User: What surface does this minibinder cover on its target, a bacterial RNA-binding S4 domain-containing protein?

Target: MSEPTDVPIRDDSIRLGQFLKLANLVESGAEAKPVIAAGEVRVNGETELRRGRQLREGDVVELGGQATRVTKGEGEIDVPW

Starting binder: SAKERRRDLNWVRSSIYRVLDRFKRDNGRYPSRATARVDLENALLKELKRRGIRMSKKAIARQVKDVIDDLMQ

Predicted structure:
Amino acid sequence: MSEPTDVPIRDDSIRLGQFLKLANLVESGAEAKPVIAAGEVRVNGETELRRGRQLREGDVVELGGQATRVTKGEGEIDVPW
Amino acid sequence: SAKERRRDLNWVRSSIYRVLDRFKRDNGRYPSRATARVDLENALLKELKRRGIRMSKKAIARQVKDVIDDLMQ
């Protein structure tokens, strides 16, 4: 049984489409919308068709045999802005 | 290991998204692409060194460019 890889988010939630990009579950330059619409993505074991599905800490997202878990972010890098 | 590398890359990408999203939320726009690249690369280099995570300047720049292209396009 493979364990999900933790992926931190900044806010209390994130949209599924944004999360797939953040977690690198879709290749660079690829669109999340087609894979979600095709039913290729599962959230907490169930197929999710909505790109705007809100994900929260603890949610598990699966695509292409890879699993990731949404976790709470630990702060921000030190930028001057 | 490959698992540690993926974790570190995910953290780097998440860190970039979070500060850019914060800036846009606060200011109604992203910083300029040139400013964002320089400042993000510098901040990531400093923080990864502090955490003891090895990642080349080239790999950091690639992640910064990828996120900027995706988010600020």

Expert: It covers two neighboring areas. One is on the target's folded body, around strand residues V7 and P8, loop residue R10, and helix residues K21 and L22. The other is the target's tail, where hydrophobic I77, V79 and W81 lie among acidic residues. The binder's first helix spans both, its second meets the tail, and its third reaches target K21. Every structure and binding effect here is computed, not measured. Each variant is compared with the baseline, the best design so far.

User: What do R25→Q, L40→Y and E47→D do together?

Expert: They are predicted to be harmful. Binder R25 sits near the like-charged target R10, while second-helix L40 and E47 rest against target W81 and I77, respectively. The variant has no reliable placement on the target. A bulkier residue at 40 or a shorter one at 47 may fit the tail poorly, but no change is isolated.

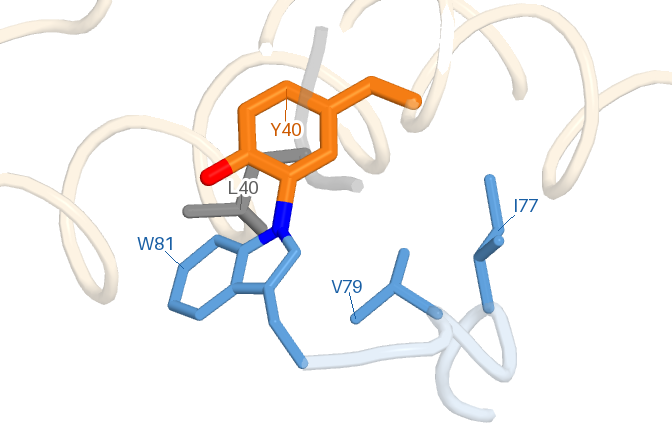
Binder L40→Y beside target I77, V79 and W81, with the old side chain gray, the new one orange and target residues blue. In every panel, a dashed line is a polar contact in that particular model; a bond that most other predictions lack is treated as absent in the text.

User: How about L20→A, D39→F and A43→V?

Expert: This set is also predicted to be harmful. In the baseline, binder L20 touches target W81, binder D39 lies against P80 and hydrogen-bonds to W81, and binder A43 meets I77 and V79. All three changes reshape the tail's seat, and the resulting complex is too uncertain to assign blame.

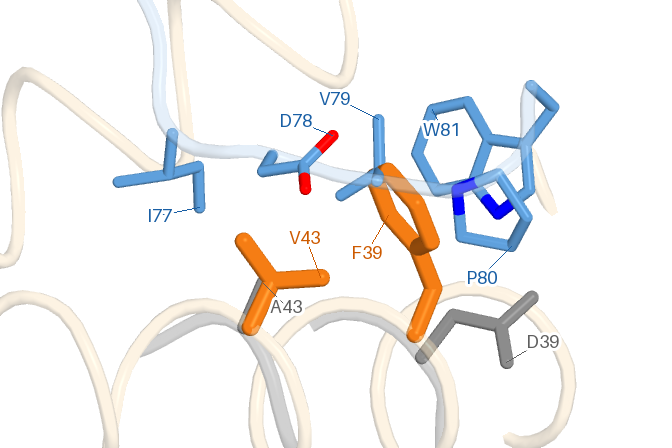
Binder D39→F and A43→V, overlaid on the baseline pose, with target I77 through W81.

User: And P31→R alone?

Expert: It is predicted to be harmful. P31, in a binder loop, lies against target W81, and with arginine no dependable pose emerges. Proline's compact ring probably suits the flat indole better than a long, charged chain does, and it may also steady the loop.

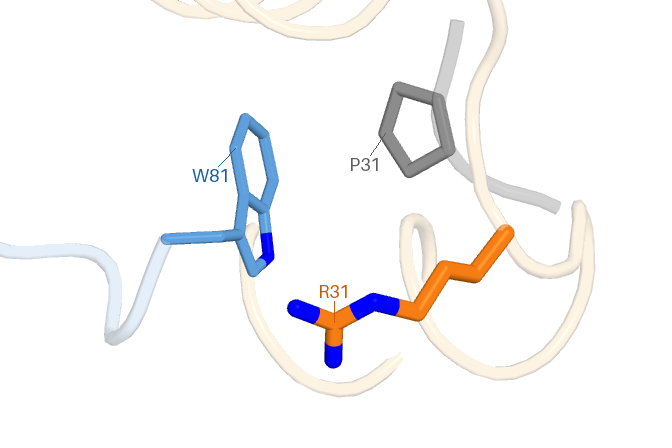
Binder P31→R, overlaid on the baseline pose, beside target W81.

User: What does S15→V do?

Expert: The change is predicted to be harmless but brings no gain, so the baseline stays. Either side chain on the first helix touches target I77. Elsewhere, binder W11 leaves I77, binder S14 loses its hydrogen bond to target P8, and binder R22 loses its salt bridge to target E76, at no evident net cost.

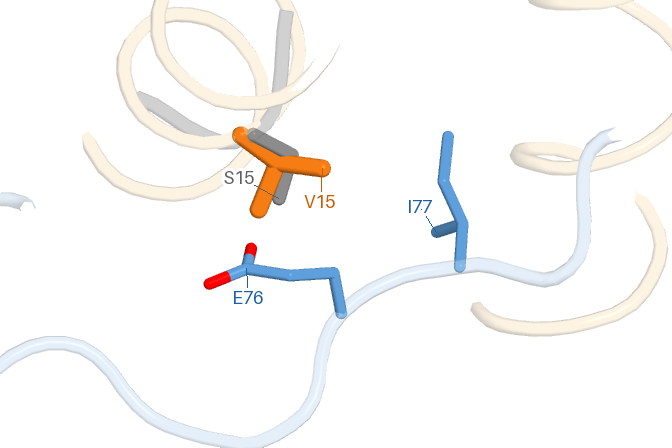
Binder S15→V near target E76 and I77.

User: What about N10→L?

Expert: Leucine is predicted to be helpful. Asparagine at this first-helix position contacts only target V7, whereas leucine reaches T5, V7 and A23, a largely nonpolar patch that plausibly prefers a hydrocarbon to an amide. Binder R6 also gains a hydrogen bond to target T5, and binder R18 meets target I9. L10 joins the baseline.

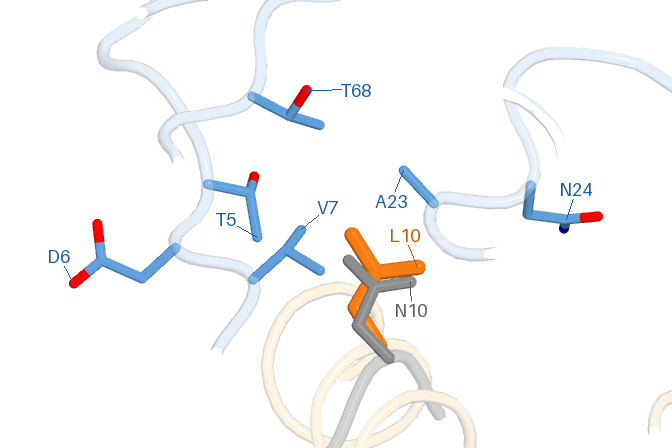
Binder N10→L among target T5, V7, A23 and their neighbors.

User: How do R6→K, D21→E and F23→R fare?

Expert: Together, these first-helix changes are predicted to be harmful. Binder R6 hydrogen-bonds to target T5 and Q66, which lysine only grazes. Binder D21 sits near the like-charged target D11, while glutamate forms a hydrogen bond to target Q18. Arginine at 23 keeps phenylalanine's contact with target W81 but offers no aromatic ring. The individual effects cannot be separated here.

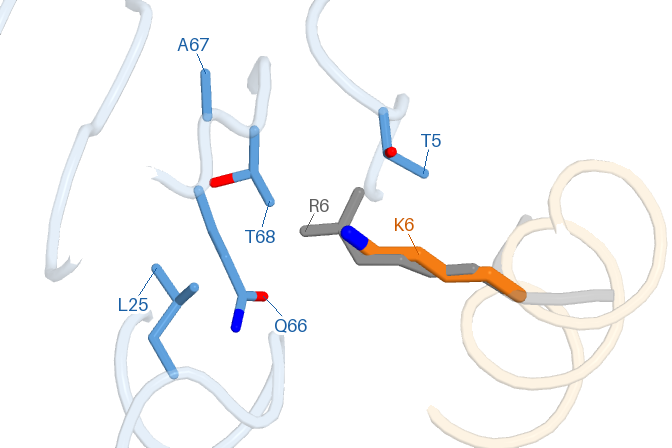
Binder R6→K near target T5, L25, Q66 and T68.

User: What happens with K3→N, R22→H and P31→I?

Expert: The trio is predicted to be very harmful, leaving no trustworthy pose. Binder K3 hardly reaches target E3, but binder R22 touches target R10, pairs with E76 and hydrogen-bonds to the W81 backbone. Binder P31 also supports W81. The changes at 22 and 31 are therefore the likelier causes.

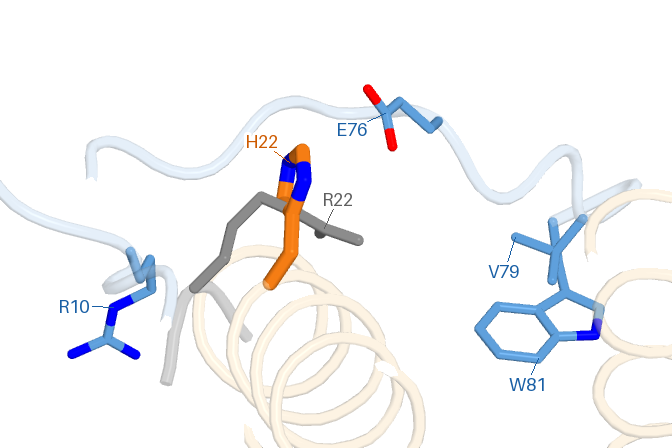
Binder R22→H with target R10, E76, V79 and W81.

User: And D21→E by itself?

Expert: This one is predicted to be very helpful, and E21 enters the baseline. The acid remains close to target D11, so there is no clear relief of repulsion. Binder Y17 gains contact with target I14. The longer side chain may let the helix settle better, though the contacts hardly explain so large a gain. The earlier setback involving this change probably came from R6→K, F23→R or the combination.

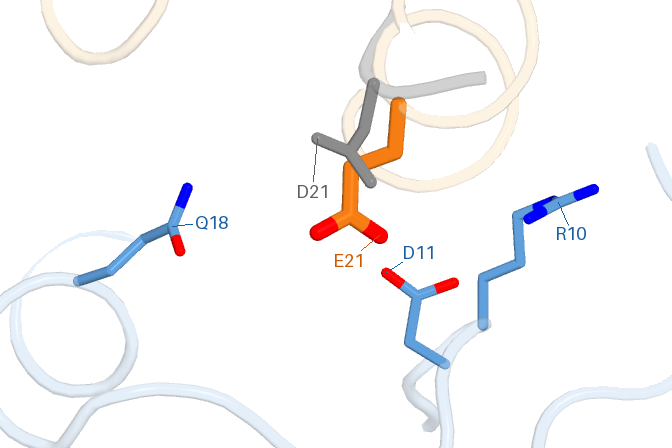
Binder D21→E near target R10, D11 and Q18.

User: What of R13→K, F23→W and R54→K?

Expert: They are predicted to be strongly harmful, and the binder's placement becomes uncertain. First-helix R13 hydrogen-bonds to the backbone of target K21 and L22 and touches N24. Lysine may be unable to bridge those backbone groups as arginine's forked tip does. Enlarging binder F23 could also crowd target W81. R54, in a binder loop, has no consistent target contact.

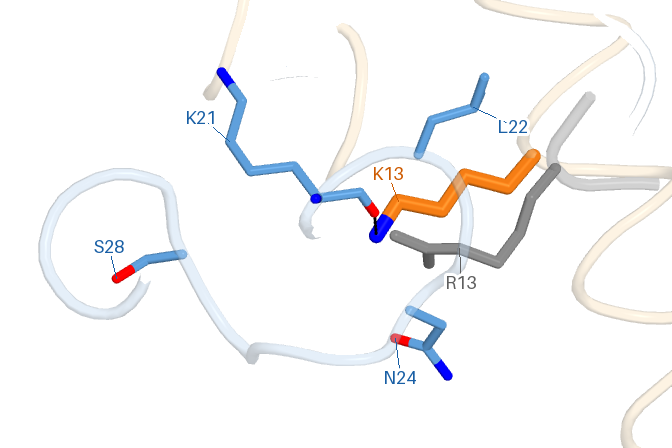
Binder R13→K beside target K21, L22, N24 and S28.

User: Does L20→R matter?

Expert: Yes, it is predicted to be harmful. Leucine on the first helix lies against target W81, while arginine scarcely reaches it. Lost nonpolar contact with the indole is the likely cost.

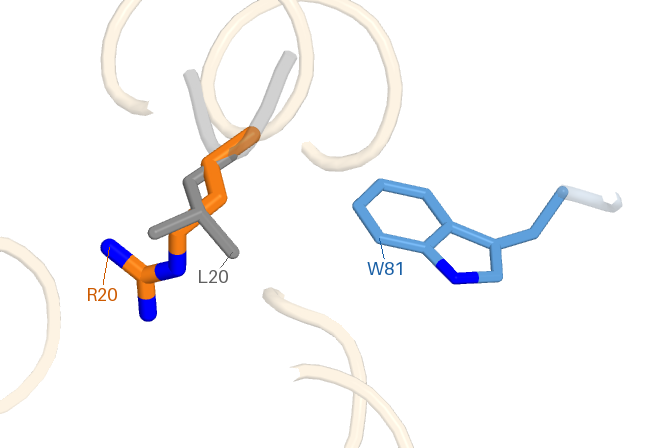
Binder L20→R beside target W81.

User: What does L44→F do?

Expert: Phenylalanine is predicted to be very harmful. Both side chains touch target I77 from the second helix, but losses appear along the first: binder L10 leaves target V7, binder S14 loses its hydrogen bond to the target P8 backbone, and binder Y17 leaves target I14. The larger ring may shift how the whole binder sits.

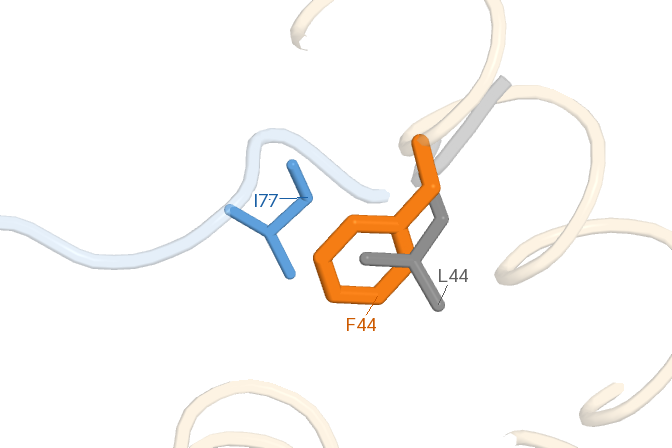
Binder L44→F beside target I77.

User: How about V19→A, R22→S and D70→L?

Expert: The combination is predicted to be helpful, and all three changes carry forward. Binder V19 touches target E76, I77, V79 and W81, of which alanine keeps only I77. Serine at 22 gives up arginine's links to target E76 and W81 but hydrogen-bonds to target R10, without placing a positive charge beside it.

On the third helix, binder D70 touches target K21 and hydrogen-bonds to the G29 backbone, whereas leucine spreads across target Q18, K21 and L22. Binder R13, Y17 and R18 gain contacts with target L22, I9 and E74, respectively, though some others lapse, including binder S14's hydrogen bond. A better fit on the folded body may outweigh the lost tail contacts, but no single change can take the credit.

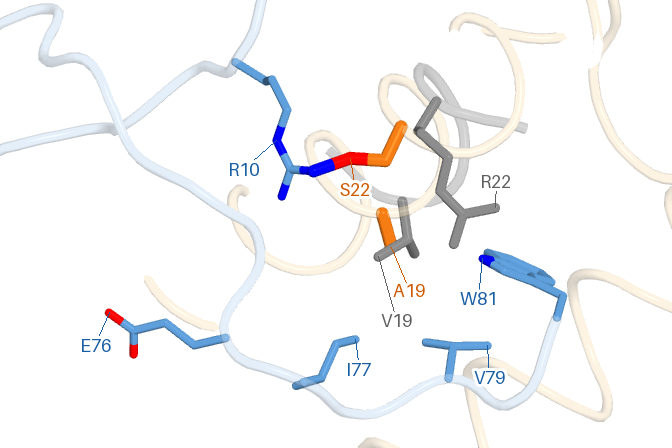
Binder V19→A and R22→S with target R10, E76, I77, V79 and W81.

User: And K3→R?

Expert: It is predicted to be harmless, with essentially no effect, so the baseline keeps K3. Neither residue at the start of the first helix holds a steady target contact. Binder Y17 loses target I9 and binder L70 loses target Q18 without an apparent penalty.

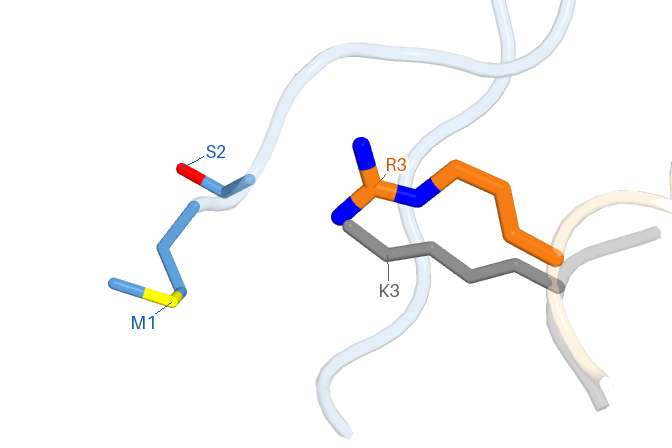
Binder K3→R with target M1 and S2.

User: What comes of L10→Y?

Expert: Tyrosine is predicted to be very harmful. It keeps leucine's contacts with target T5, V7 and A23, adds T68 and hydrogen-bonds to the A23 backbone. A few contacts return elsewhere too, but binder R6 loses target Q66 and binder R13 stops packing against target L22. The ring may displace its neighbors, so added contacts need not mean a better fit.

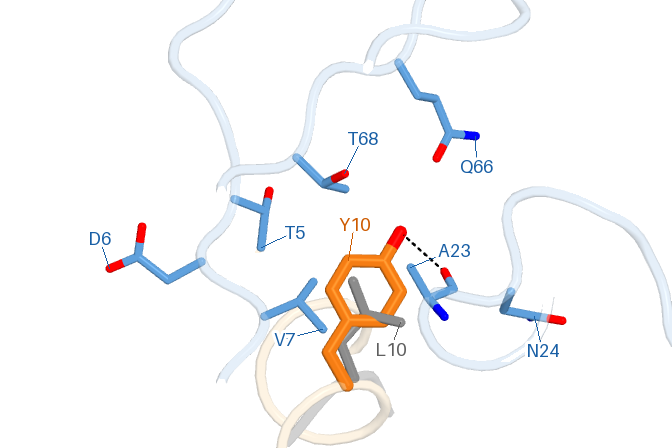
Binder L10→Y among target T5, V7, A23, Q66 and T68.

User: What about R13→W?

Expert: This change is predicted to be severely harmful, with no credible pose. Binder R13 hydrogen-bonds to the backbone of target K21 and L22 and rests on L22. Arginine suits the exposed carbonyls at the end of that target helix, and a rigid, neutral indole probably cannot reproduce the arrangement.

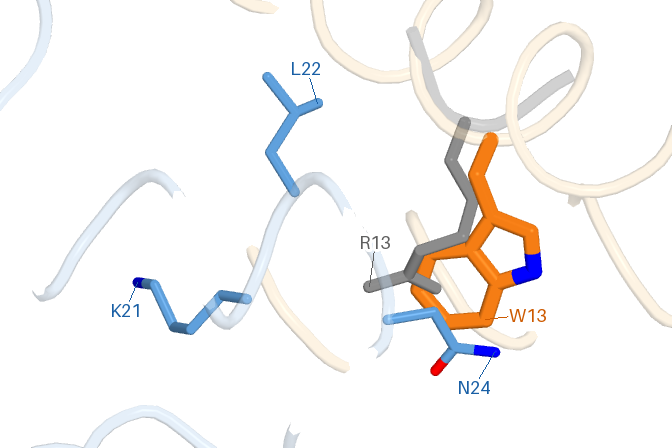
Binder R13→W beside target K21, L22 and N24.

User: How do R13→G, P31→Y and E47→Y turn out?

Expert: They are predicted to be very harmful, and the new contacts cannot be trusted. Glycine removes the side chain that bonds to target K21 and L22, while large rings replace binder P31 beside target W81 and binder E47 beside target I77. Either area could account for the loss.

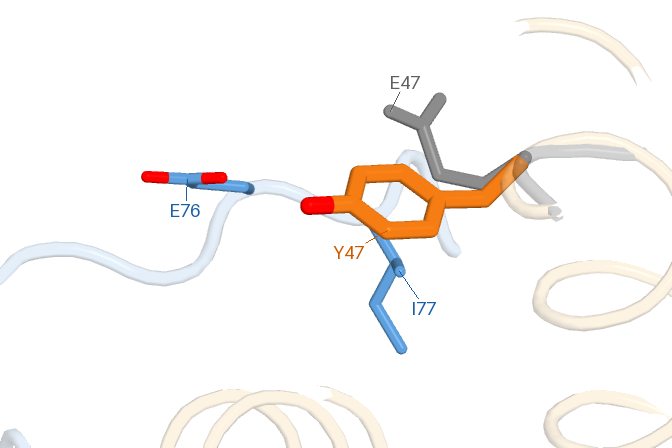
Binder E47→Y, overlaid on the baseline pose, near target E76 and I77.

User: And S14→A?

Expert: Alanine is predicted to be harmful. Both residues touch target P8 from the first helix. Binder R13 and R18 gain hydrogen bonds to target N24 and P8, but binder E21 loses those it makes in this baseline to the backbone of target R10 and D11. The serine may help position the helix indirectly.

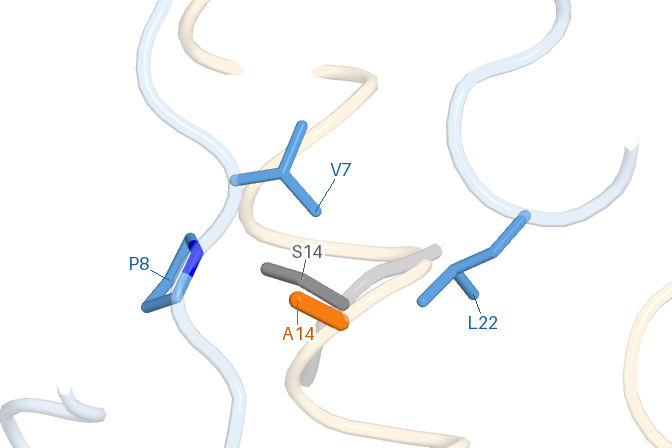
Binder S14→A near target V7, P8 and L22.

User: What do R13→K, Y17→R and L20→G do?

Expert: The set is predicted to be very harmful, giving no reliable complex. Besides altering binder R13 at the target's K21 and L22 backbone, it puts a charge where binder Y17 nestles among hydrophobic target I9, I14 and L22. Binder L20 now only brushes target W81, but glycine there could loosen the helix. Any of these may contribute.

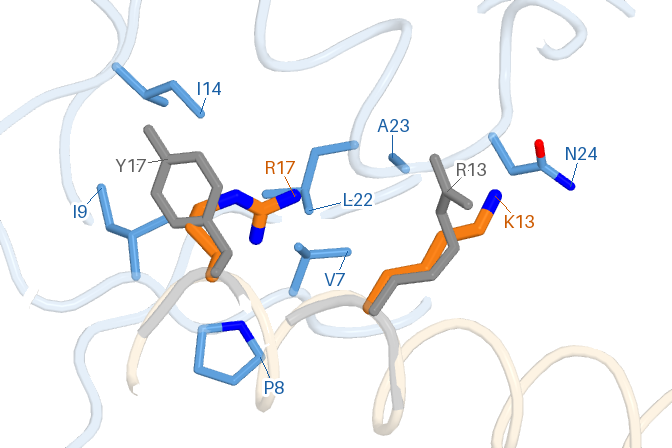
Binder Y17→R and R13→K, overlaid on the baseline pose, near target I9, I14, L22 and N24.

User: What about E21→D, S22→R and L70→D?

Expert: Restoring these starting residues is predicted to be very harmful. Aspartate at 21 loses the backbone hydrogen bonds to target R10 and D11 yet stays near D11's charge, consistent with the earlier benefit of glutamate. Arginine at 22 regains the salt bridge to target E76 but sits near positive R10. Aspartate at 70 only skims target K21, giving up leucine's broader packing. Binder Y17 also loses target I9 and I14.

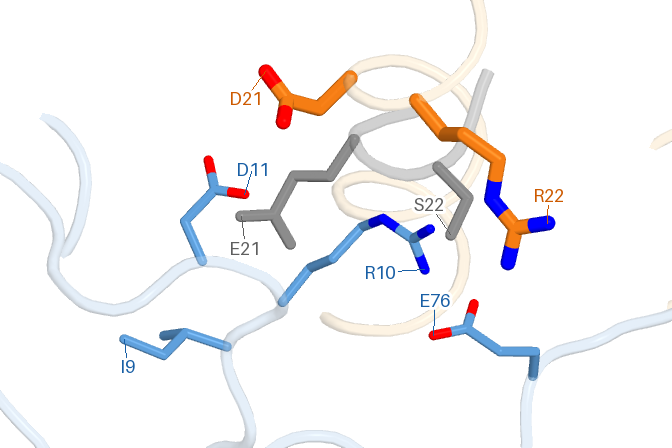
Binder E21→D and S22→R with target I9, R10, D11 and E76.

User: Which design is best overall?

Expert: The one carrying N10→L, V19→A, D21→E, R22→S and D70→L, which is predicted to bind far better than the start, with a confidently modelled interface.

Its sequence: SAKERRRDLLWVRSSIYRALESFKRDNGRYPSRATARVDLENALLKELKRRGIRMSKKAIARQVKDVIDLLMQ

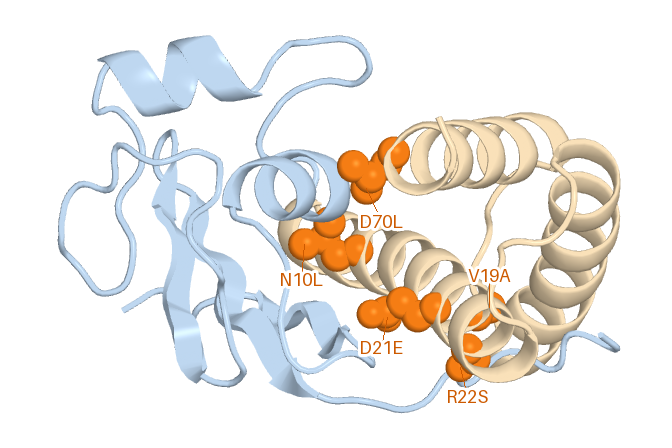
The whole final complex, with the target pale blue, the binder pale orange and side chains that differ from the start as orange spheres.

User: What does this target want from a binder?

Expert: The predictions favor a first helix closely fitted to the target's folded body. That means leucine at 10 for the patch at target T5, V7 and A23, arginine at 13 for the backbone of target K21 and L22, serine at 14 by target P8, and glutamate at 21 to reach the backbone of target R10 and D11. Binder R6, Y17, A19, S22 and L70 belong to the favored design too, though their evidence comes only from combined changes.

For the target's tail, the predictions favor keeping a largely nonpolar seat, with binder L20, F23, P31 and L40 around target W81 and binder L44 against target I77. They disfavor arginine at binder positions 20 and 31, the shorter acid at 21, and aromatic replacements at 10, 13 and 44, even when a larger side chain touches more of the target.